Changing an antibody Fv against a bacterial GntR family regulator

The target, a bacterial GntR family transcriptional regulator: MDQYTEAHVFVAAIRILENQRKRPPTIEETCEMISISLEAGYALCRKLKEKGIVRTVEGNFGVKLFVEDHLRIEELPRGEKKNDLAQELAEFQKKQQNKNKKVEAIQEELARKRHAKFAEIEAKLKKELLKK

The starting binder, an antibody Fv with heavy and light chains: VH: EVQLQESGPSLVKPSQTLSLTCSVTGDSITRGSWSWIRKFPGNKLEYMGYISSFGKTYYHPSLKSRISITRDTSKNQHYLQLSSVTTEDTATYYCANFLGRYWGEGTLVTVSA VL: DIVLTQSPATLSVTPGDSVSLSCRASQSVRDVLHWYQQKSHESPRLLIKYASTLASGIPSRFSGSGSGTDFTLSINSVETEDFGMYFCQQQLFSPKTFGGGTKLEIK

The predicted pose of the binder on its target:
């Protein structure tokens, strides 16, 4: 499961639990719902908090969860390497910057392709009209 | 104020079962997850396992065949049982919450013939 | 299991000195590393969580740094109450593991 999908599942669990219980859920409740260990849940929560996706409030025994900005999930990498997660932290920031630049470049390329396609179709129609 | 207190026998014979109780005051144990940690002579700490707020347990693989962590929410207590002990299980045993903010005072358990 | 190696084993200092304690992991634990203090005949006390976050009620002379495999606990201007054992703990992988400890003692 890639980081993008993990974040969405975690956020979805927070939202479902909050709606059902009429209060913010704890990390423990969230982990139970999505069937992950407390270790994994705290690690994921830490990452999402650093990215501004979730916010936390510490209690006596546990941590209450709030969704801060789910739109920041779009900044997370897709296509995870499960066995090397710890090794990939140093590269995370570089991938995030490249991802944002690449998305912008892709959007610009798609816009150019649409314009080129329209121009090609117009030229073909114009050429056909001139023959007849 | 949240407080944890370990209790149980300080001397256990080899091959017997070590049984300890952690009593929690100041809040309900159903609101957190609870750990057992032991410190061997020579200052070596070992995380033994924990019981979650919903009752599910997680154990150190080397102890999995001998360890049991349980709880009684009505007494606000959780428990450690370690079967088939040897002198190598001599240690100070601590209970703590999962995040390590609250610890009991610790209890020395000596395993000796 | 992740092995945490703490160095030095013993550090003798005079109150007022500033010190650094090292913890090295056998593989990356990202920032999921905590520091505990344990004074003689007391229970461990959480000092630093997640490599660099000061735990509630801990004096600002304590600080932590590092990520991946190399971590440092720093004490700026050691006070007499700071002498004792210091342990690092990783919590990213099961089983959770502790370092062997560093003893901070008065010179």
């Amino acid at each position: 499961m890639d980081q993008y999908t993990e974040a969405h599942v975690f956020v979805a669990a927070i939202r479902i639990l909050e709606n059902q219980r009429k209060r913010p859920p704890t990390i423990e409740e969230t982990c139970e719902m999505i069937s992950i260990s407390l270790e994994a849940g705290y690690a994921l929560c830490r990452k999402l908090k650093e990215k501004g996706i979730v916010r936390t409030v510490e209690g006596n025994f546990g941590v209450k969860l709030f969704v801060e900005d789910h739109l920041r999930i779009e900044e997370l990498p897709r296509g995870e390497k499960k066995n090397d997660l710890a090794q990939e932290l140093a590269e995370f920031q570089k991938k995030q910057q490249n991802k944002n630049k690449k998305v912008e470049a892709i959007q610009e390329e798609l816009a150019r392709k649409r314009h080129a396609k329209f121009a090609e179709i117009e030229a073909k129609l114009k050429k056909e009209l001139l023959k007849k | 104020e949240v407080q944890l207190q370990e209790s149980g026998p300080s001397l256990v014979k080899p091959s017997q079962t070590l049984s300890l109780t952690c009593s929690v005051t100041g809040d309900s144990i159903t609101r957190g997850s609870w750990s057992w940690i032991r410190k061997f002579p020579g200052n070596k700490l070992e995380y033994m396992g924990y019981i979650s707020s919903f009752g599910k347990t997680y154990y150190h693989p080397s102890l999995k065949s001998r360890i049991s962590i349980t709880r009684d929410t009505s007494k606000n207590q959780h428990y450690l049982q370690l079967s088939s002990v040897t002198t190598e299980d001599t240690a100070t045993y601590y209970c703590a919450n999962f995040l390590g903010r609250y610890w009991g005072e610790g209890t020395l358990v000596t395993v000796s013939a | 299991d992740i092995v945490l190696t703490q160095s030095p084993a013993t550090l003798s200092v005079t109150p007022g000195d500033s010190v650094s304690l090292s913890c090295r992991a056998s593989q990356s634990v990202r920032d999921v590393l905590h520091w505990y203090q344990q004074k003689s005949h007391e229970s461990p006390r959480l000092l630093i969580k997640y490599a660099s976050t000061l735990a509630s009620g801990i004096p600002s002379r304590f600080s932590g740094s590092g990520s991946g495999t190399d971590f440092t606990l720093s004490i700026n201007s050691v006070e007499t109450e700071d002498f004792g054992m210091y342990f690092c703990q990783q919590q990213l992988f099961s089983p959770k593991t502790f370092g062997g400890g560093t003893k901070l003692e008065i010179k």

The site spans a helical surface and a loop of the target. The helices present acidic Glu28, Glu32 and Glu39, the bulky Leu38 and Tyr42, and basic Arg46 and Lys47, while the loop presents Asn60 and Phe61. Binder residues are always marked heavy or light, and unmarked residues are the target's. Numbering is sequential along each chain. All structures and outcomes here are computed, and none has been checked by experiment. Each mutant is compared with its parent, the best design up to that point.

If the light V32E mutant were made, would it lose grip on the target?

Result: No, its grip is predicted to tighten. Light Val32 in CDR-L1 has no steady partner, whereas glutamate rests against Ala43 and forms a salt bridge with Arg46. That charge pairing probably outweighs the contacts lost as the pose shifts, including the salt bridge from light Lys49 to Glu58. This mutant becomes the parent.

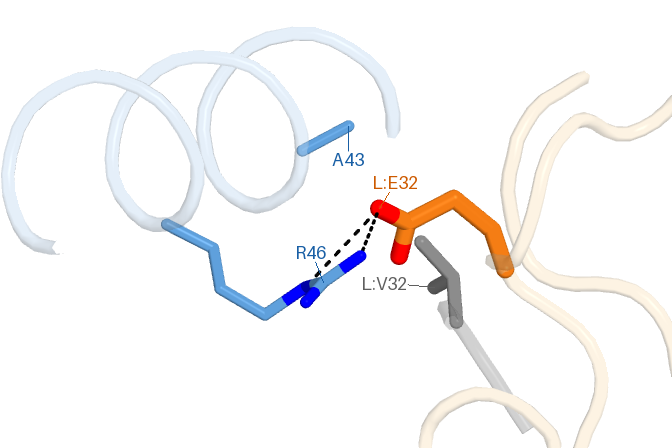
Light V32E beside Ala43 and Arg46, with the old side chain gray, the new one orange and target residues blue. Throughout, dashed lines are the polar contacts of just the one model drawn; the discussion ignores those that don't recur across predictions.

True or false: the mutant with heavy S33Y and light F93Y binds less tightly than the parent.

Result: True, it is predicted to bind far less tightly. Heavy Ser33 hydrogen-bonds to Glu28, while light Phe93 only grazes Glu39. The mutant cannot be placed reliably. Tyrosine may be too large for the serine's space, though neither change is tested alone.

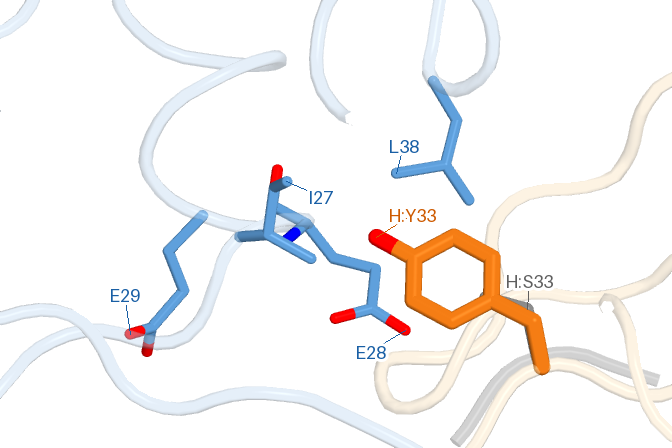
Heavy S33Y overlaid on the parent's pose, near Ile27, Glu28, Glu29 and Leu38.

Weaker or stronger: the binder with heavy Y50F and heavy Y102L?

Result: Weaker, by prediction. Heavy position 50 keeps its contact with Leu38. Heavy Leu102 still meets Asn60 but lacks the tyrosine's hydrogen bond to it and its contact with Phe61. Heavy Asp27 also loses its bond to Asn60, so a loosened hold on the loop is a plausible cause.

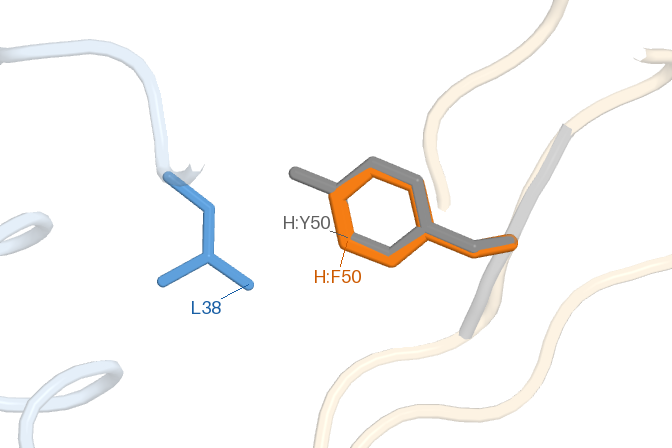
Heavy Y50F beside Leu38.

What's the verdict on heavy F54H with light E32Q?

Result: Neutral, with predicted binding about unchanged. Heavy His54 gives up the phenylalanine's contact with Glu28 but hydrogen-bonds to target Glu32. Light Gln32 stays against Ala43 and, being uncharged, loses the Arg46 salt bridge. The pose shifts, linking heavy Tyr50 to Glu39 and light Lys49 to Glu58. Gains and losses may cancel, and the parent stays.

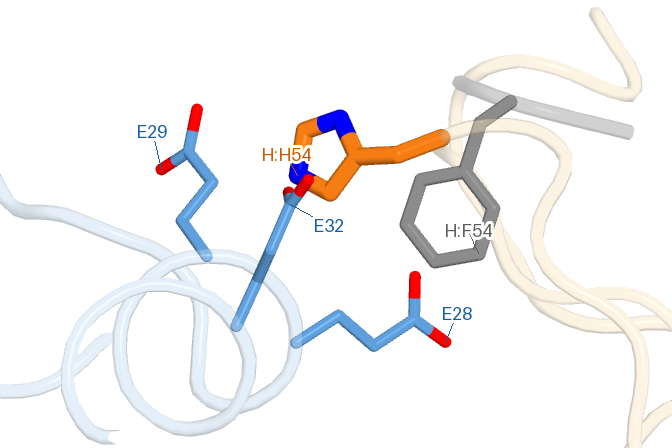
Heavy F54H beside target Glu28, Glu29 and Glu32.

Would heavy R31S with heavy F54L hurt how this binder sticks to the target?

Result: No, it is predicted to help greatly. Heavy Ser31, like the arginine, only brushes Phe61 and Gly62. Heavy Leu54 in CDR-H2 lies against target Glu28, Glu29 and Glu32, just as the phenylalanine does. The contacts do not explain the gain or assign it to either change. Both are carried forward.

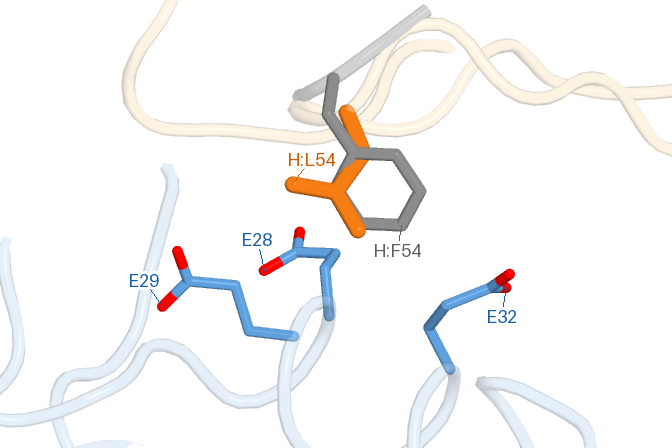
Heavy F54L beside target Glu28, Glu29 and Glu32.

If the mutant with heavy F98T and light L92W were made, would it lose grip?

Result: Yes, its predicted grip loosens sharply. Heavy Phe98 in CDR-H3 covers Leu38, Glu39 and Tyr42, while light Leu92 skims Glu39, Ala40 and Ala43. No dependable pose emerges for the mutant. Threonine may leave a gap, tryptophan may crowd the helix, or both.

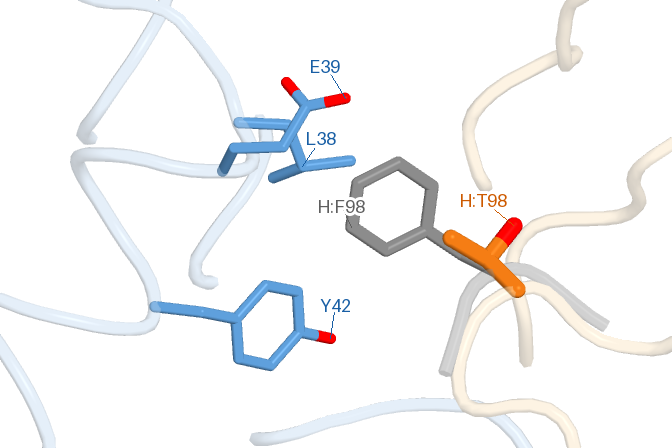
Heavy F98T overlaid on the parent's pose, near Leu38, Glu39 and Tyr42.

True or false: the mutant with light Q91V and light K96R binds less tightly than the parent.

Result: False; computed binding is roughly equal. In CDR-L3, light position 91 remains at the fringe of Glu39, and light Arg96 keeps the lysine's positive charge and its contact with that glutamate. Neither change is kept.

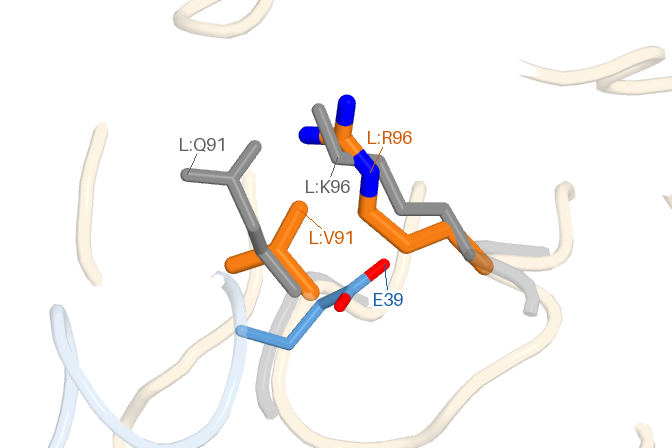
Light K96R and light Q91V around Glu39.

Weaker or stronger: the binder with heavy S31W and light Q91K?

Result: Neither, as modelled. Heavy Trp31 trades faint contact with Phe61 and Gly62 for a place against Arg23, and light Lys91 hardly engages Glu39 despite its opposite charge. The light chain picks up contacts with Asn83, Phe92 and Gln96, but light Glu32 slips off Ala43. The new contacts bring no evident net benefit, and the parent stays.

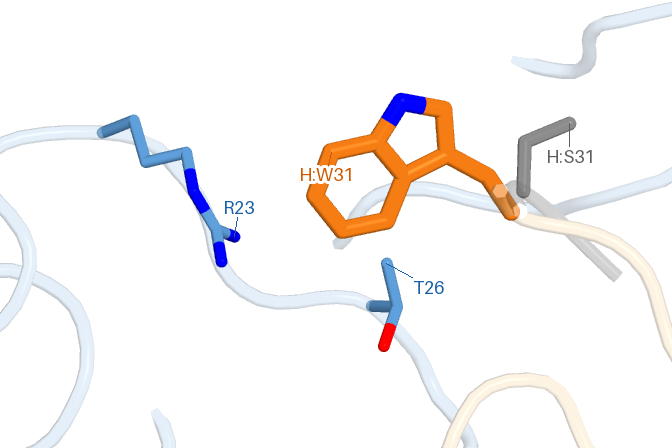
Heavy S31W near Arg23 and Thr26.

What's the verdict on light R30E?

Result: Neutral, with no real change in predicted binding. Light Arg30 only grazes Ala43, whereas glutamate forms a salt bridge with Lys47. A charge pair at the rim may earn little because water competes for both partners. The change is not kept.

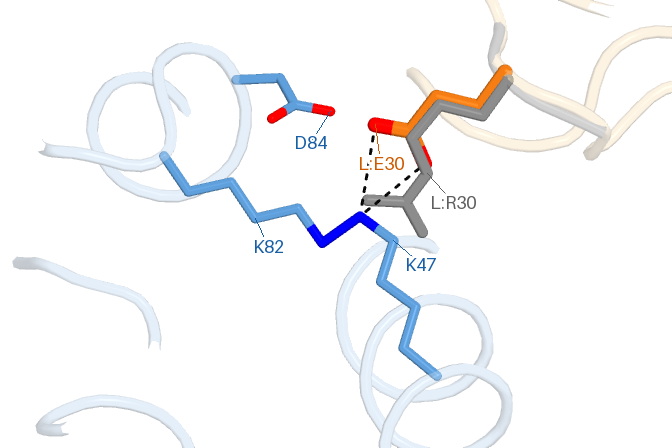
Light R30E near Lys47, Lys82 and Asp84.

Would heavy G32N hurt how this binder sticks?

Result: Yes, it is predicted to hurt. Heavy Gly32 in CDR-H1 lightly touches Glu28 and Phe61, and asparagine finds no steady partner. Heavy Ser53 gains a hydrogen bond to Glu28, but heavy Val2 and heavy Val24 both lose Phe61. Glycine, having no side chain, may permit a loop shape that asparagine disturbs.

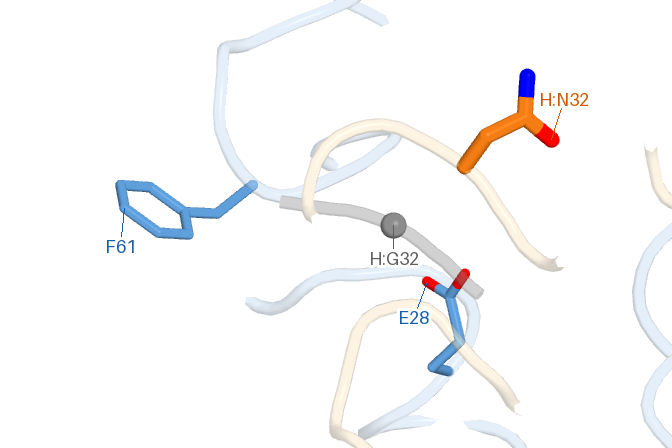
Heavy G32N near Glu28 and Phe61.

If the mutant with heavy D27S and heavy Y50E were made, would it lose grip?

Result: Yes, a much looser grip is expected. Heavy Asp27 hydrogen-bonds to Asn60 and leans on Phe61, while heavy Tyr50 sits against Leu38. The mutant's placement is uncertain. Serine may be too short for the bond, and glutamate would put negative charge near Leu38 and Glu39, but the effects cannot be separated.

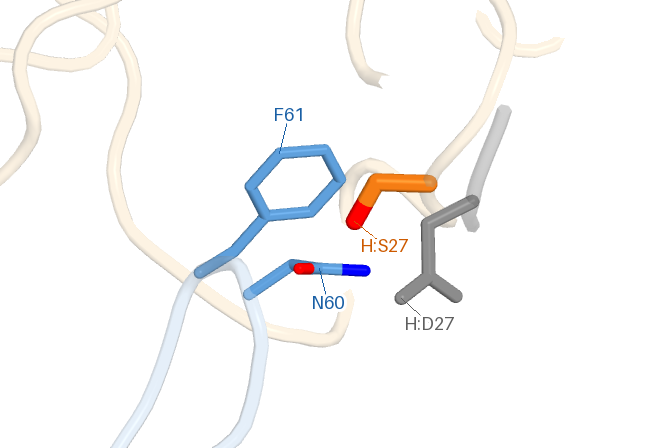
Heavy D27S overlaid on the parent's pose, near Asn60 and Phe61.

True or false: the mutant with heavy S52T and light Q91V binds less tightly than the parent.

Result: False; it is predicted to bind more tightly. Heavy Thr52 adds a faint touch on Leu38 to the serine's on Glu28, and light Val91 remains marginal to Glu39. Nearby, heavy Tyr50 now settles against Glu39 and hydrogen-bonds to it, suggesting an indirect benefit. The earlier neutral pair containing light Q91V hints that the threonine matters, without isolating it. Both changes enter the parent.

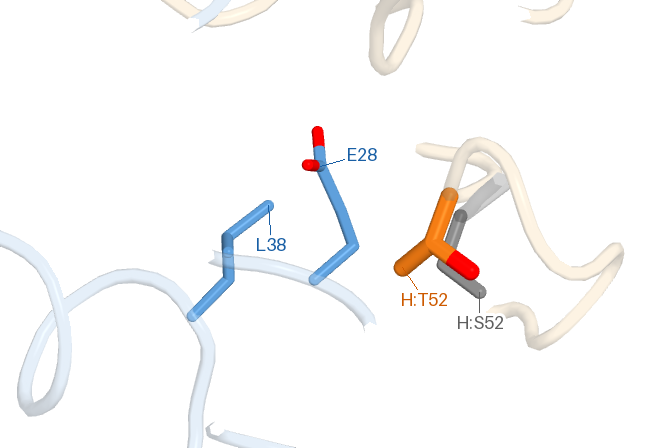
Heavy S52T near Glu28 and Leu38.

Weaker or stronger: the binder with heavy G32N and light S94K?

Result: Much weaker, by prediction. Light Lys94 touches Glu39 and Gln93 but loses the serine's hydrogen bond to Glu39. With heavy Asn32, heavy Val2 and heavy Val24 again leave Phe61, although heavy Ser31 gains contacts with that loop. Heavy G32N probably repeats its earlier harm, and the lost bond may add to it.

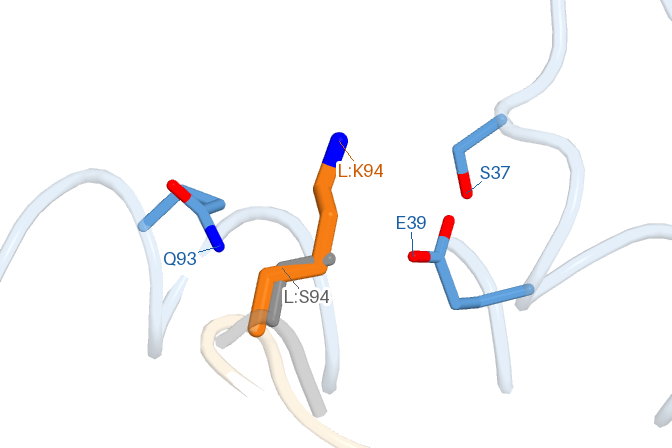
Light S94K near Ser37, Glu39 and Gln93.

What's the verdict on heavy D27P?

Result: Unfavourable, with weaker predicted binding. Proline still meets Phe61 but cannot supply the aspartate's hydrogen bond to Asn60. Heavy Tyr102 loses its own bond to Asn60, heavy Val2 leaves Asn60 and heavy Val24 leaves Phe61, suggesting that these contacts support one another.

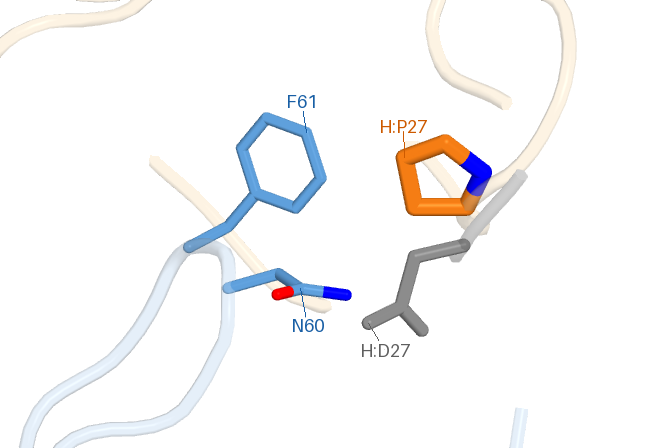
Heavy D27P beside Asn60 and Phe61.

Would heavy Y50V with heavy F98P hurt how this binder sticks?

Result: Yes, it is predicted to hurt badly. Both parent rings lie against Leu38 and Glu39, with heavy Tyr50 hydrogen-bonding to Glu39 and heavy Phe98 reaching Tyr42. The mutant yields no trustworthy pose. Removing both rings probably hollows out the interface, and proline may also distort CDR-H3.

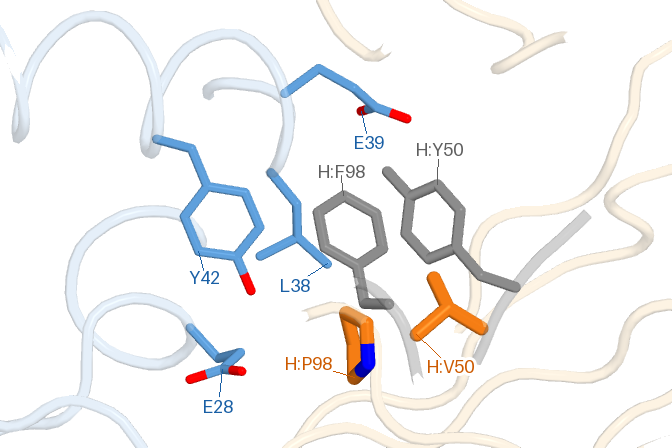
Heavy F98P and heavy Y50V with Glu28, Leu38, Glu39 and Tyr42.

The best design combines heavy R31S, S52T and F54L with light V32E and Q91V, and is predicted to bind far better than the starting Fv.

Its sequence: VH: EVQLQESGPSLVKPSQTLSLTCSVTGDSITSGSWSWIRKFPGNKLEYMGYITSLGKTYYHPSLKSRISITRDTSKNQHYLQLSSVTTEDTATYYCANFLGRYWGEGTLVTVSA VL: DIVLTQSPATLSVTPGDSVSLSCRASQSVRDELHWYQQKSHESPRLLIKYASTLASGIPSRFSGSGSGTDFTLSINSVETEDFGMYFCQQVLFSPKTFGGGTKLEIK

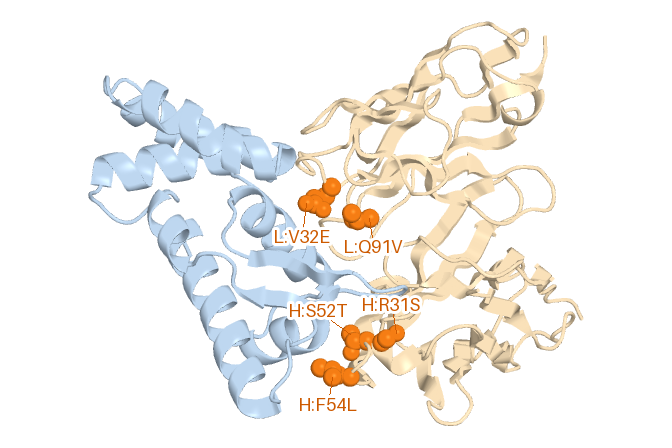
The final complex, with the target pale blue, the binder pale orange and side chains that differ from the start as orange spheres.

What does this target want from a binder? The predictions favour aromatic rings at heavy 50 and heavy 98 over the patch of Leu38, Glu39 and Tyr42, flanked by small hydrogen-bonding serines at heavy 33 and light 94. At the Asn60 and Phe61 loop they favour heavy Asp27 and heavy Tyr102, which combine hydrogen bonding with close contact, and glycine at heavy 32. Opposite Arg46 they prefer glutamate to valine at light 32, the only gain traced to a single change. Heavy Ser31 with heavy Leu54, and heavy Thr52 with light Val91, are favoured as pairs.

The predictions go against mutants that strip the central rings, enlarge heavy Gly32 or the flanking serines, or break the bonds to Asn60, though much of that evidence comes from paired changes. Extra contacts at the rim, with Arg23 or Lys47, bring no clear computed gain.